# Substitutions in a minibinder against dehydroascorbate reductase

The surface that the binder covered on dehydroascorbate reductase from flowering plants (Mesangiospermae) was largely helical, with exposed aliphatic and aromatic side chains interspersed with histidines and lysines. The 66-residue minibinder lay against it with its second and third helices.

Target sequence, possibly a single domain of the protein: MTRGSKLFPSFVKFLKSKDPSDGTEQALLDELNTLEEHLKAHGPYVGGEKISAADLSLAPKLFHLEVALGHFKNWTIPESLSHVKNYMKVR

Starting binder sequence: QSALERAFRRLERELLAEGQPELARILRRAYEKYAAMAGDDPEASRFFAADLKQFVPILREVKAGQ

Here is the predicted structure of the unmutated complex.
């Protein structure tokens, strides 16, 4: 729960940004890196081996992020964030 | 018909009625990912329906700011 709490606001700020140098992309990447480290250490799901309430909160926000940023910014989650990318695959 | 599907169909209809087929397509792509994850689980369906409803105002705001 808490680990993803800044992810969605950071996504919305980047999505609305009109200045590529305003730091909003990096702020979002920082949150995604935090999530990547969590999933690497404790995954494959937010709470461990099984889907939990934390995943029901987090997964849709990642889907929103990918679809909206793909469309409006032509932006995708970096391939180096492999645990995040795997998490977002149909499970 | 799940809660997620009902929410998606209503919101898609609203966006199309507003002349926003672009936003409706974005919503459908998100819905497809939600539906794949929710499967037959009614609790997941209800959670994802709520998140889908919250997504639409964000899309409208971004589109209006273009």
């Amino acid at each position: 729960m808490t680990r993803g709490s800044k992810l969605f606001p950071s996504f919305v700020k980047f999505l609305k940004s009109k200045d590529p140098s305003d730091g909003t992309e990096q702020a979002l990447l920082d949150e995604l890196n935090t999530l990547e480290e969590h999933l690497k250490a404790h995954g494959p799901y937010v709470g461990g081996e099984k889907i939990s309430a934390a995943d029901l909160s987090l997964a849709p926000k990642l889907f929103h992020l990918e679809v909206a940023l793909g469309h409006f910014k032509n932006w995708t989650i970096p391939e180096s964030l492999s645990h995040v990318k795997n998490y977002m695959k149909v499970r | 018909q799940s809660a997620l599907e009902r929410a998606f169909r209503r919101l898609e209809r609203e966006l199309l009625a507003e002349g926003q087929p672009e936003l409706a397509r974005i919503l459908r792509r998100a819905y497809e990912k939600y539906a794949a994850m929710a499967g037959d689980d009614p609790e997941a369906s209800r959670f994802f329906a709520a998140d889908l409803k919250q997504f639409v105002p964000i899309l409208r705001e971004v589109k209006a700011g273009q």

All structures and effects described here came from computational prediction, and none was measured in the laboratory. Each mutant was made from, and compared with, the working design, meaning the best design up to that point.

## I26V/I58E

The I26V/I58E mutant was predicted to diminish binding and was set aside. In binder helix 2, Ile26 had rested against target Val67, His71 and Phe72, and the shorter valine lost Phe72. In helix 3, replacing Ile58 with glutamate gave up packing against target Phe8 and left only a glancing contact with Val12. Either loss of nonpolar contact could have contributed.

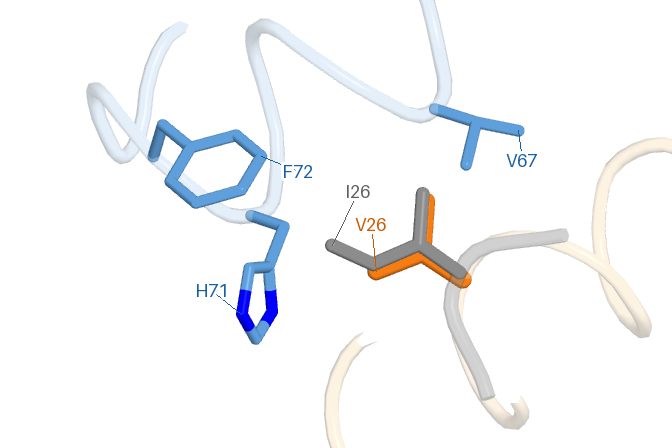
I26V beside target Val67, His71 and Phe72, with the old side chain in gray, the new one in orange and target residues in blue. Throughout, dashed lines are the polar contacts of just the one model drawn; the discussion ignores those that don't recur across predictions.

## E22Y/F48I

Combining E22Y with F48I also diminished predicted binding, so the starting sequence stayed. Binder Glu22 in helix 2 had hydrogen-bonded to target His71, while Phe48 in helix 3 had covered target Leu56 and Pro60. The mutant could not be placed reliably on the target, leaving its contacts unknown.

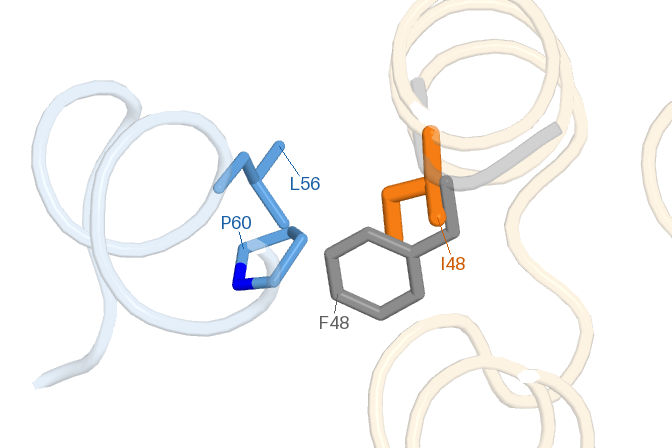
The F48I site with target Leu56 and Pro60.

## Q66F

Q66F was predicted to diminish binding and was not kept. The binder's terminal loop residue, Gln66, had leaned on target Phe72. Although two aromatic rings can pack well together, no dependable arrangement of the complex emerged, and the contacts offered no explanation.

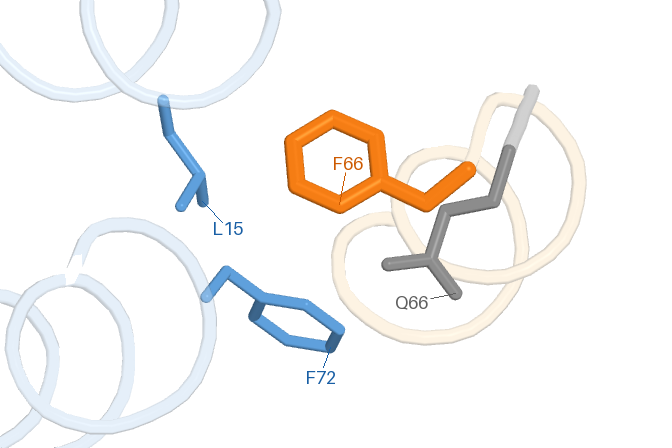
The Q66F site with target Leu15 and Phe72.

## M37F

M37F was predicted to boost binding greatly and entered the working design. Met37 in binder helix 2 had touched target Ala59 and Phe63; phenylalanine kept both and reached Ile51 as well. Elsewhere, binder Lys33 gained a salt bridge to target Glu66 and packing against Val67, and binder Glu43 met target Leu56. The broad, rigid ring probably filled this hydrophobic patch better than flexible methionine.

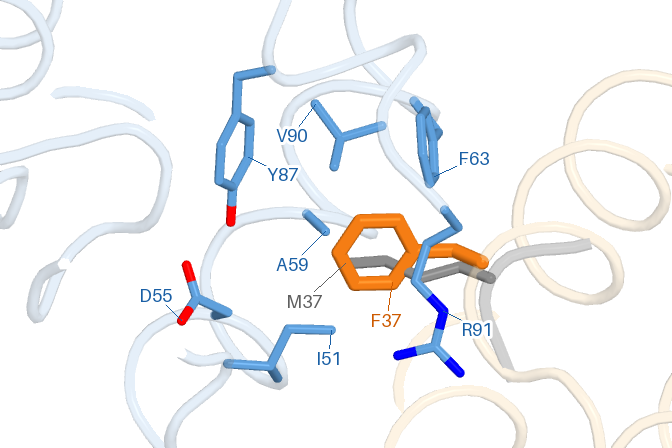
M37F among target Ile51, Ala59, Phe63 and neighbouring residues.

## A36V/G65A

Predicted binding was essentially unchanged by A36V/G65A, which was not adopted. Binder position 36 in helix 2 only grazed target Arg91 with either side chain. Position 65 in helix 3 kept its hydrogen bond to target Lys18, a bond made through the binder's backbone and thus available to alanine as well as glycine.

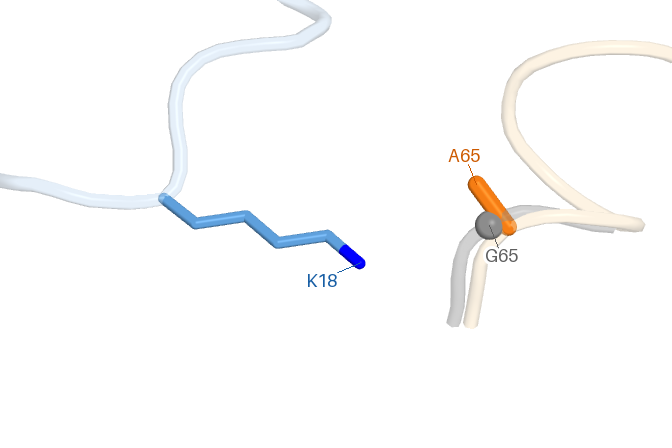
G65A next to target Lys18.

## L23Q/R25E

L23Q/R25E was predicted to diminish binding sharply and was discarded. In binder helix 2, glutamine lost the marginal contact of Leu23 with target Phe72, and position 25 had no consistent target partner before or after. Binder Gln66 also left target Phe72. These small changes explained little; disturbed packing or charge balance within the binder may have mattered more.

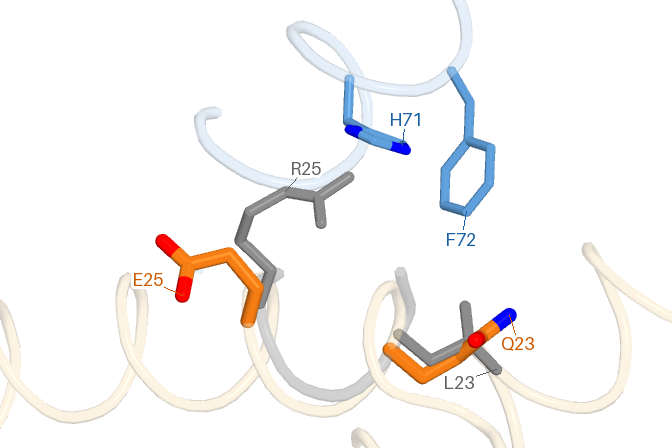
L23Q/R25E near target His71 and Phe72.

## D51V

With D51V, modelled binding diminished, and aspartate was retained. Asp51 in binder helix 3 had packed against target Pro60, formed a salt bridge with Lys61 and hydrogen-bonded through its backbone to His64. Valine preserved only the Pro60 contact. Binder Phe47 gained target Ser57, while binder Glu43 lost target Leu56. A nonpolar, branched side chain seemed poorly suited to this partly polar site.

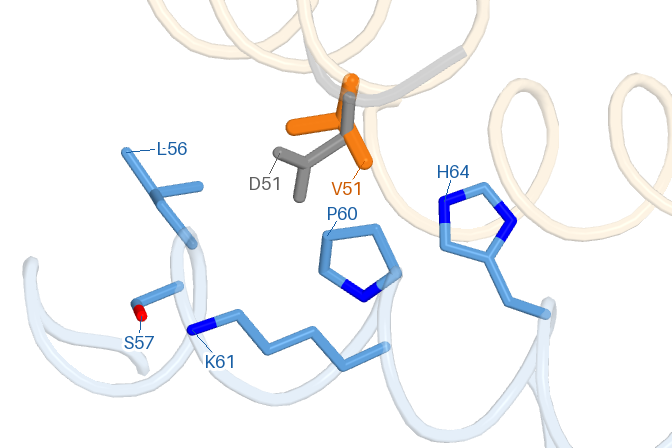
D51V with target Pro60, Lys61, His64 and nearby residues.

## F55Q

F55Q left predicted binding about level and was not carried forward. Phe55 in binder helix 3 had lain across target His64, Val67 and Ala68. Glutamine contacted only His64 but added a hydrogen bond to it. Binder Tyr34 meanwhile traded packing against target His64 for a hydrogen bond to the Pro60 backbone. The polar gains may have offset the lost packing.

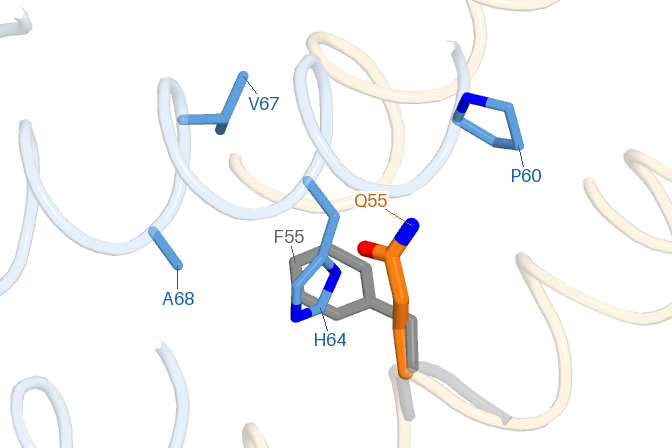
F55Q facing target Pro60, His64, Val67 and Ala68.

## E61D

No appreciable change in binding was predicted for E61D, and glutamate stayed. Glu61 in binder helix 3 had both packed against target Lys16 and formed a salt bridge with it. The shorter aspartate kept just the salt bridge, suggesting that the extra packing added little.

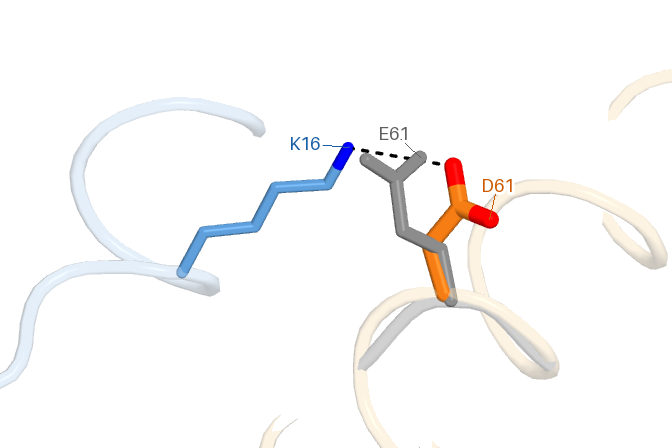
E61D opposite target Lys16.

## E22Y

On its own, E22Y was predicted to diminish binding and was dropped. Like binder Glu22, tyrosine hydrogen-bonded to target His71, but its packing shifted to Phe72, and binder Arg29 came against target His71. The contacts did not clearly explain the decline, although a carboxylate may have been the better partner for this histidine.

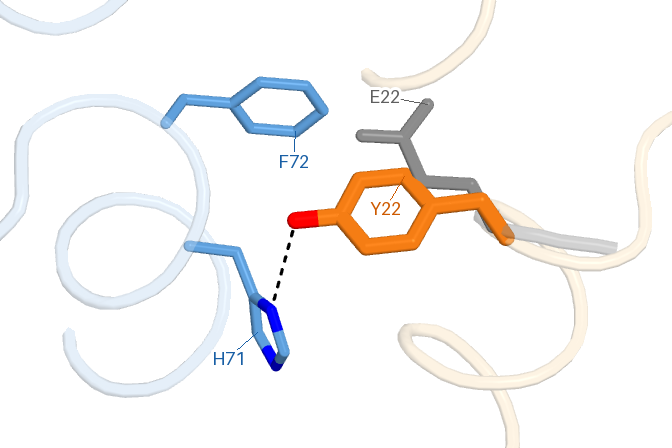
E22Y alongside target His71 and Phe72.

## L23F/F37Q

L23F/F37Q greatly diminished computed binding and was rejected. In binder helix 2, Phe23 made fuller contact with target Phe72 than leucine had. Gln37 kept target Phe63 and hydrogen-bonded to the Val90 backbone, but lost Ile51 and Ala59, and packing was rearranged elsewhere. Placing a polar amide on that hydrophobic patch was a plausible cause, consistent with M37F, though L23F could have contributed.

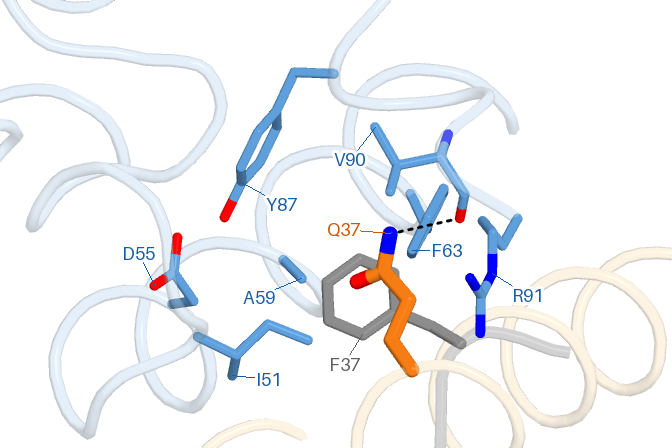
F37Q among target Ile51, Ala59, Phe63, Val90 and their neighbours.

## R29I/A38W

The R29I/A38W mutant was neutral for predicted binding and was not taken up. In binder helix 2, isoleucine preserved the contact of Arg29 with target Val67. Trp38 reached target Ile51, Asp55 and Leu56, where alanine had made no lasting contact, but binder Phe37 lost target Ile51. The tryptophan may partly have taken over surface that was already covered.

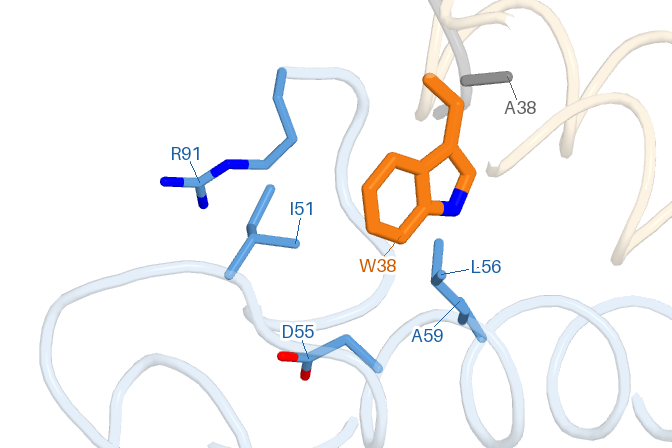
A38W with target Ile51, Asp55, Leu56, Ala59 and Arg91.

## I26F/F47L

I26F/F47L was predicted to diminish binding substantially, so neither substitution was kept. Binder Phe26 touched target Val67 and His71 but lost Phe72, and the hydrogen bond from binder Glu22 to target His71 disappeared. In helix 3, Leu47 met target Leu56 as phenylalanine had. Crowding around target His71 was one possible cause, but the substitutions were not tested separately.

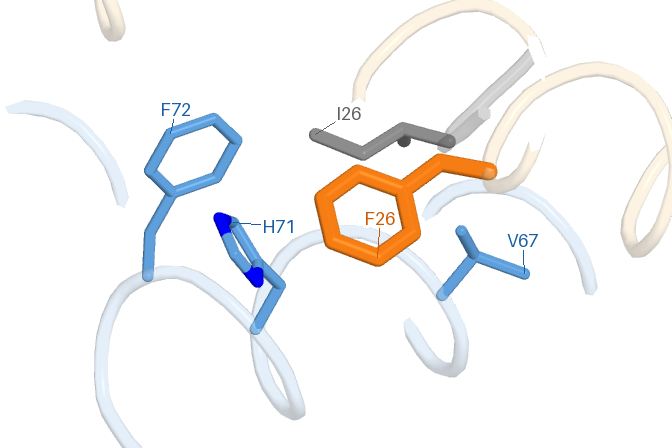
I26F against target Val67, His71 and Phe72.

## F48I/I58K

For F48I/I58K, predicted binding was much diminished, and the working design stood. In binder helix 3, Phe48 had contacted target Leu56 and Pro60, and Ile58 had contacted target Phe8. The mutant yielded no trustworthy placement. Both mutants containing F48I shared this problem, which cast suspicion on the β-branched isoleucine without isolating its effect.

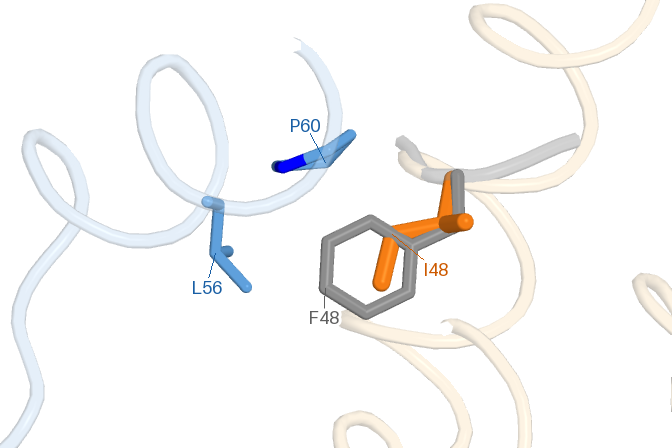
The F48I site beside target Leu56 and Pro60.

## A30S/D51S

A30S/D51S brought a large predicted boost in binding, and both serines joined Phe37 in the working design. Ala30 in binder helix 2 had merely brushed target Val67, whereas serine packed against target His64 and hydrogen-bonded to its side chain and backbone. Binder Ser51 kept target Pro60 and hydrogen-bonded to His64 through its hydroxyl, giving up the Lys61 salt bridge.

That bridge was therefore dispensable in this setting. Together with D51V, the result suggested that small polar groups suited the surroundings of target His64, although neither serine could be credited alone.

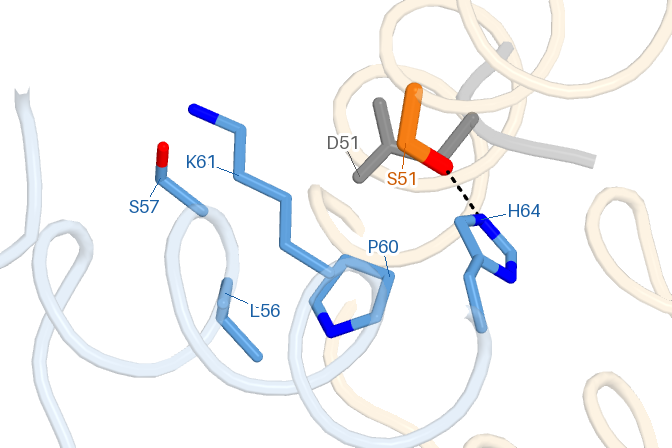
D51S with target Pro60, Lys61, His64 and nearby residues.

## I26E/V62R

I26E/V62R was expected to diminish binding severely and was abandoned. Binder Glu26 stayed against target Val67 and His71 but lost Phe72. In helix 3, Arg62 retained valine's contacts with target Leu15 and Phe72 and added a hydrogen bond to the Leu15 backbone. Binder Tyr34 and Phe37 gained contacts with target Pro60 and Val90, respectively. The cost of placing charges against nonpolar surface may have outweighed these gains.

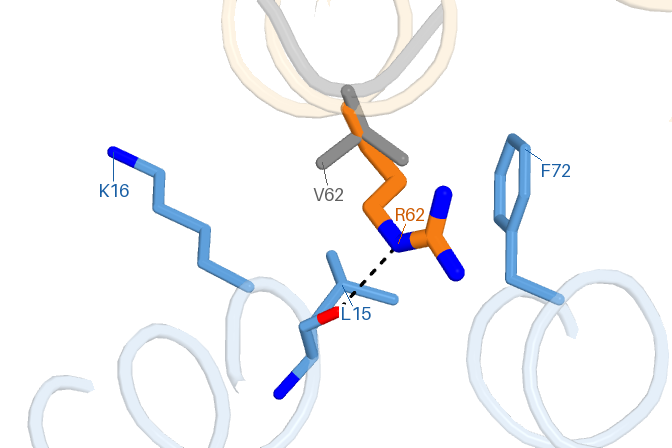
V62R near target Leu15, Lys16 and Phe72.

## I26V/Y34N

The I26V/Y34N mutant was predicted to boost binding and became the working design. Binder Val26 again kept target Val67 and His71 while losing Phe72. Tyr34 in helix 2 had contacted target Leu56, Ala59, Pro60 and Phe63 and hydrogen-bonded to the Leu56 backbone; asparagine touched only Pro60. Binder Ser30 and Phe55, however, both gained packing against target Val67.

Smaller side chains may have let the helices settle more favorably. Because I26V had also appeared in an unfavorable pair, its own effect remained unresolved.

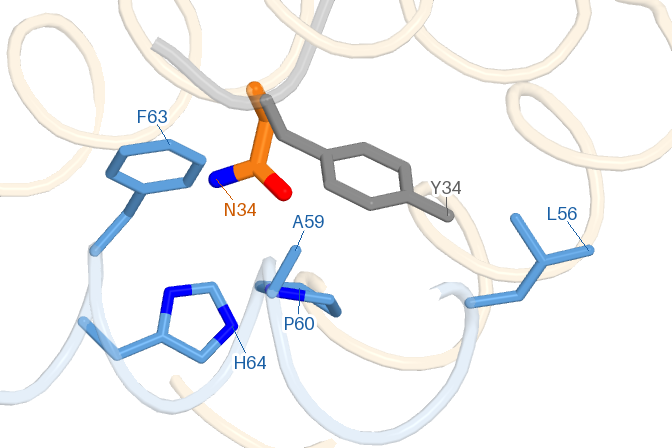
Y34N among target Leu56, Ala59, Pro60, Phe63 and His64.

## I58E/E61L

Predicted binding held steady with I58E/E61L, which was not retained. Binder Glu58 kept isoleucine's packing against target Phe8 and Val12 and formed a salt bridge with Lys16, while binder Leu61 kept only the packing against that lysine. Several contacts shifted elsewhere. The salt bridge had effectively moved one helical turn, perhaps explaining why I58E was tolerated in this pairing.

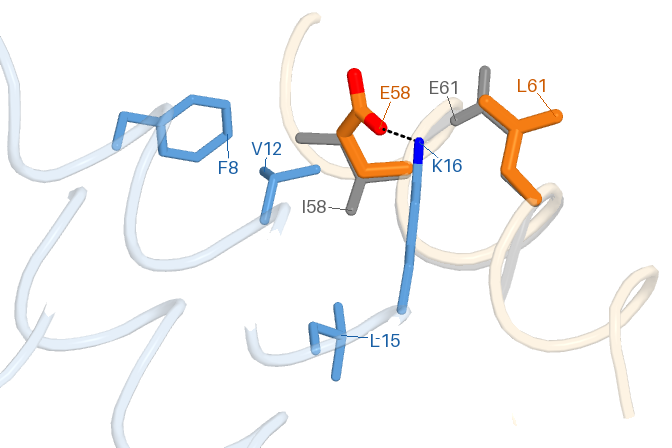
I58E/E61L facing target Phe8, Val12, Leu15 and Lys16.

## F48R

F48R made little difference to predicted binding, and phenylalanine was kept. Binder Phe48 had covered target Leu56 and Pro60, whereas arginine scarcely reached Pro60. Binder Phe37 gained contacts with target Tyr87 and Val90, possibly compensating. An aromatic ring at position 48 thus appeared unnecessary in this background.

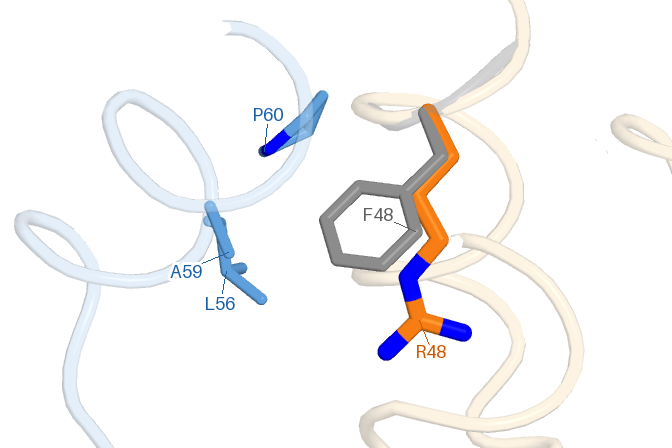
F48R beside target Leu56, Ala59 and Pro60.

## The I26V/A30S/Y34N/M37F/D51S design

The best design overall carried I26V/A30S/Y34N/M37F/D51S. Together, these substitutions were predicted to boost binding greatly over the starting design, and the interface was modelled with confidence.

Final binder sequence: QSALERAFRRLERELLAEGQPELARVLRRSYEKNAAFAGDDPEASRFFAASLKQFVPILREVKAGQ

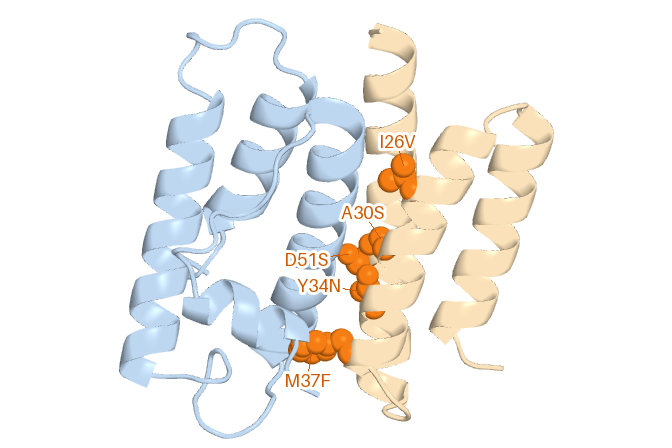
The whole final complex, with the target in pale blue, the binder in pale orange and side chains that differ from the start as orange spheres.

## What the predictions favored

The clearest preference was for phenylalanine at binder position 37, over target Ile51, Ala59 and Phe63. The predictions also favored a pair of small hydrogen-bonding side chains, Ser30 and Ser51, around target His64, and the combination of compact Val26 on target Val67 and His71 with Asn34 on target Pro60.

Around this centre, the favored binder kept Glu22 at target His71, Lys33 at target Glu66, Gln66 at target Phe72 and an acidic side chain within reach of target Lys16. Nonpolar binder residues Phe47, Ile58 and Val62 covered target Leu56, Phe8 and Leu15, respectively. Binder positions 48 and 55 tolerated arginine and glutamine, respectively, and added bulk at 36 or 38 brought no evident gain in the pairs tested.

The predictions argued directly against Tyr22, Val51 and Phe66 in the binder. With less certainty, because the evidence came from paired substitutions, they also argued against glutamine at 37, aromatic or charged residues at 26, isoleucine at 48, basic residues at 58 or 62, and replacing Leu23.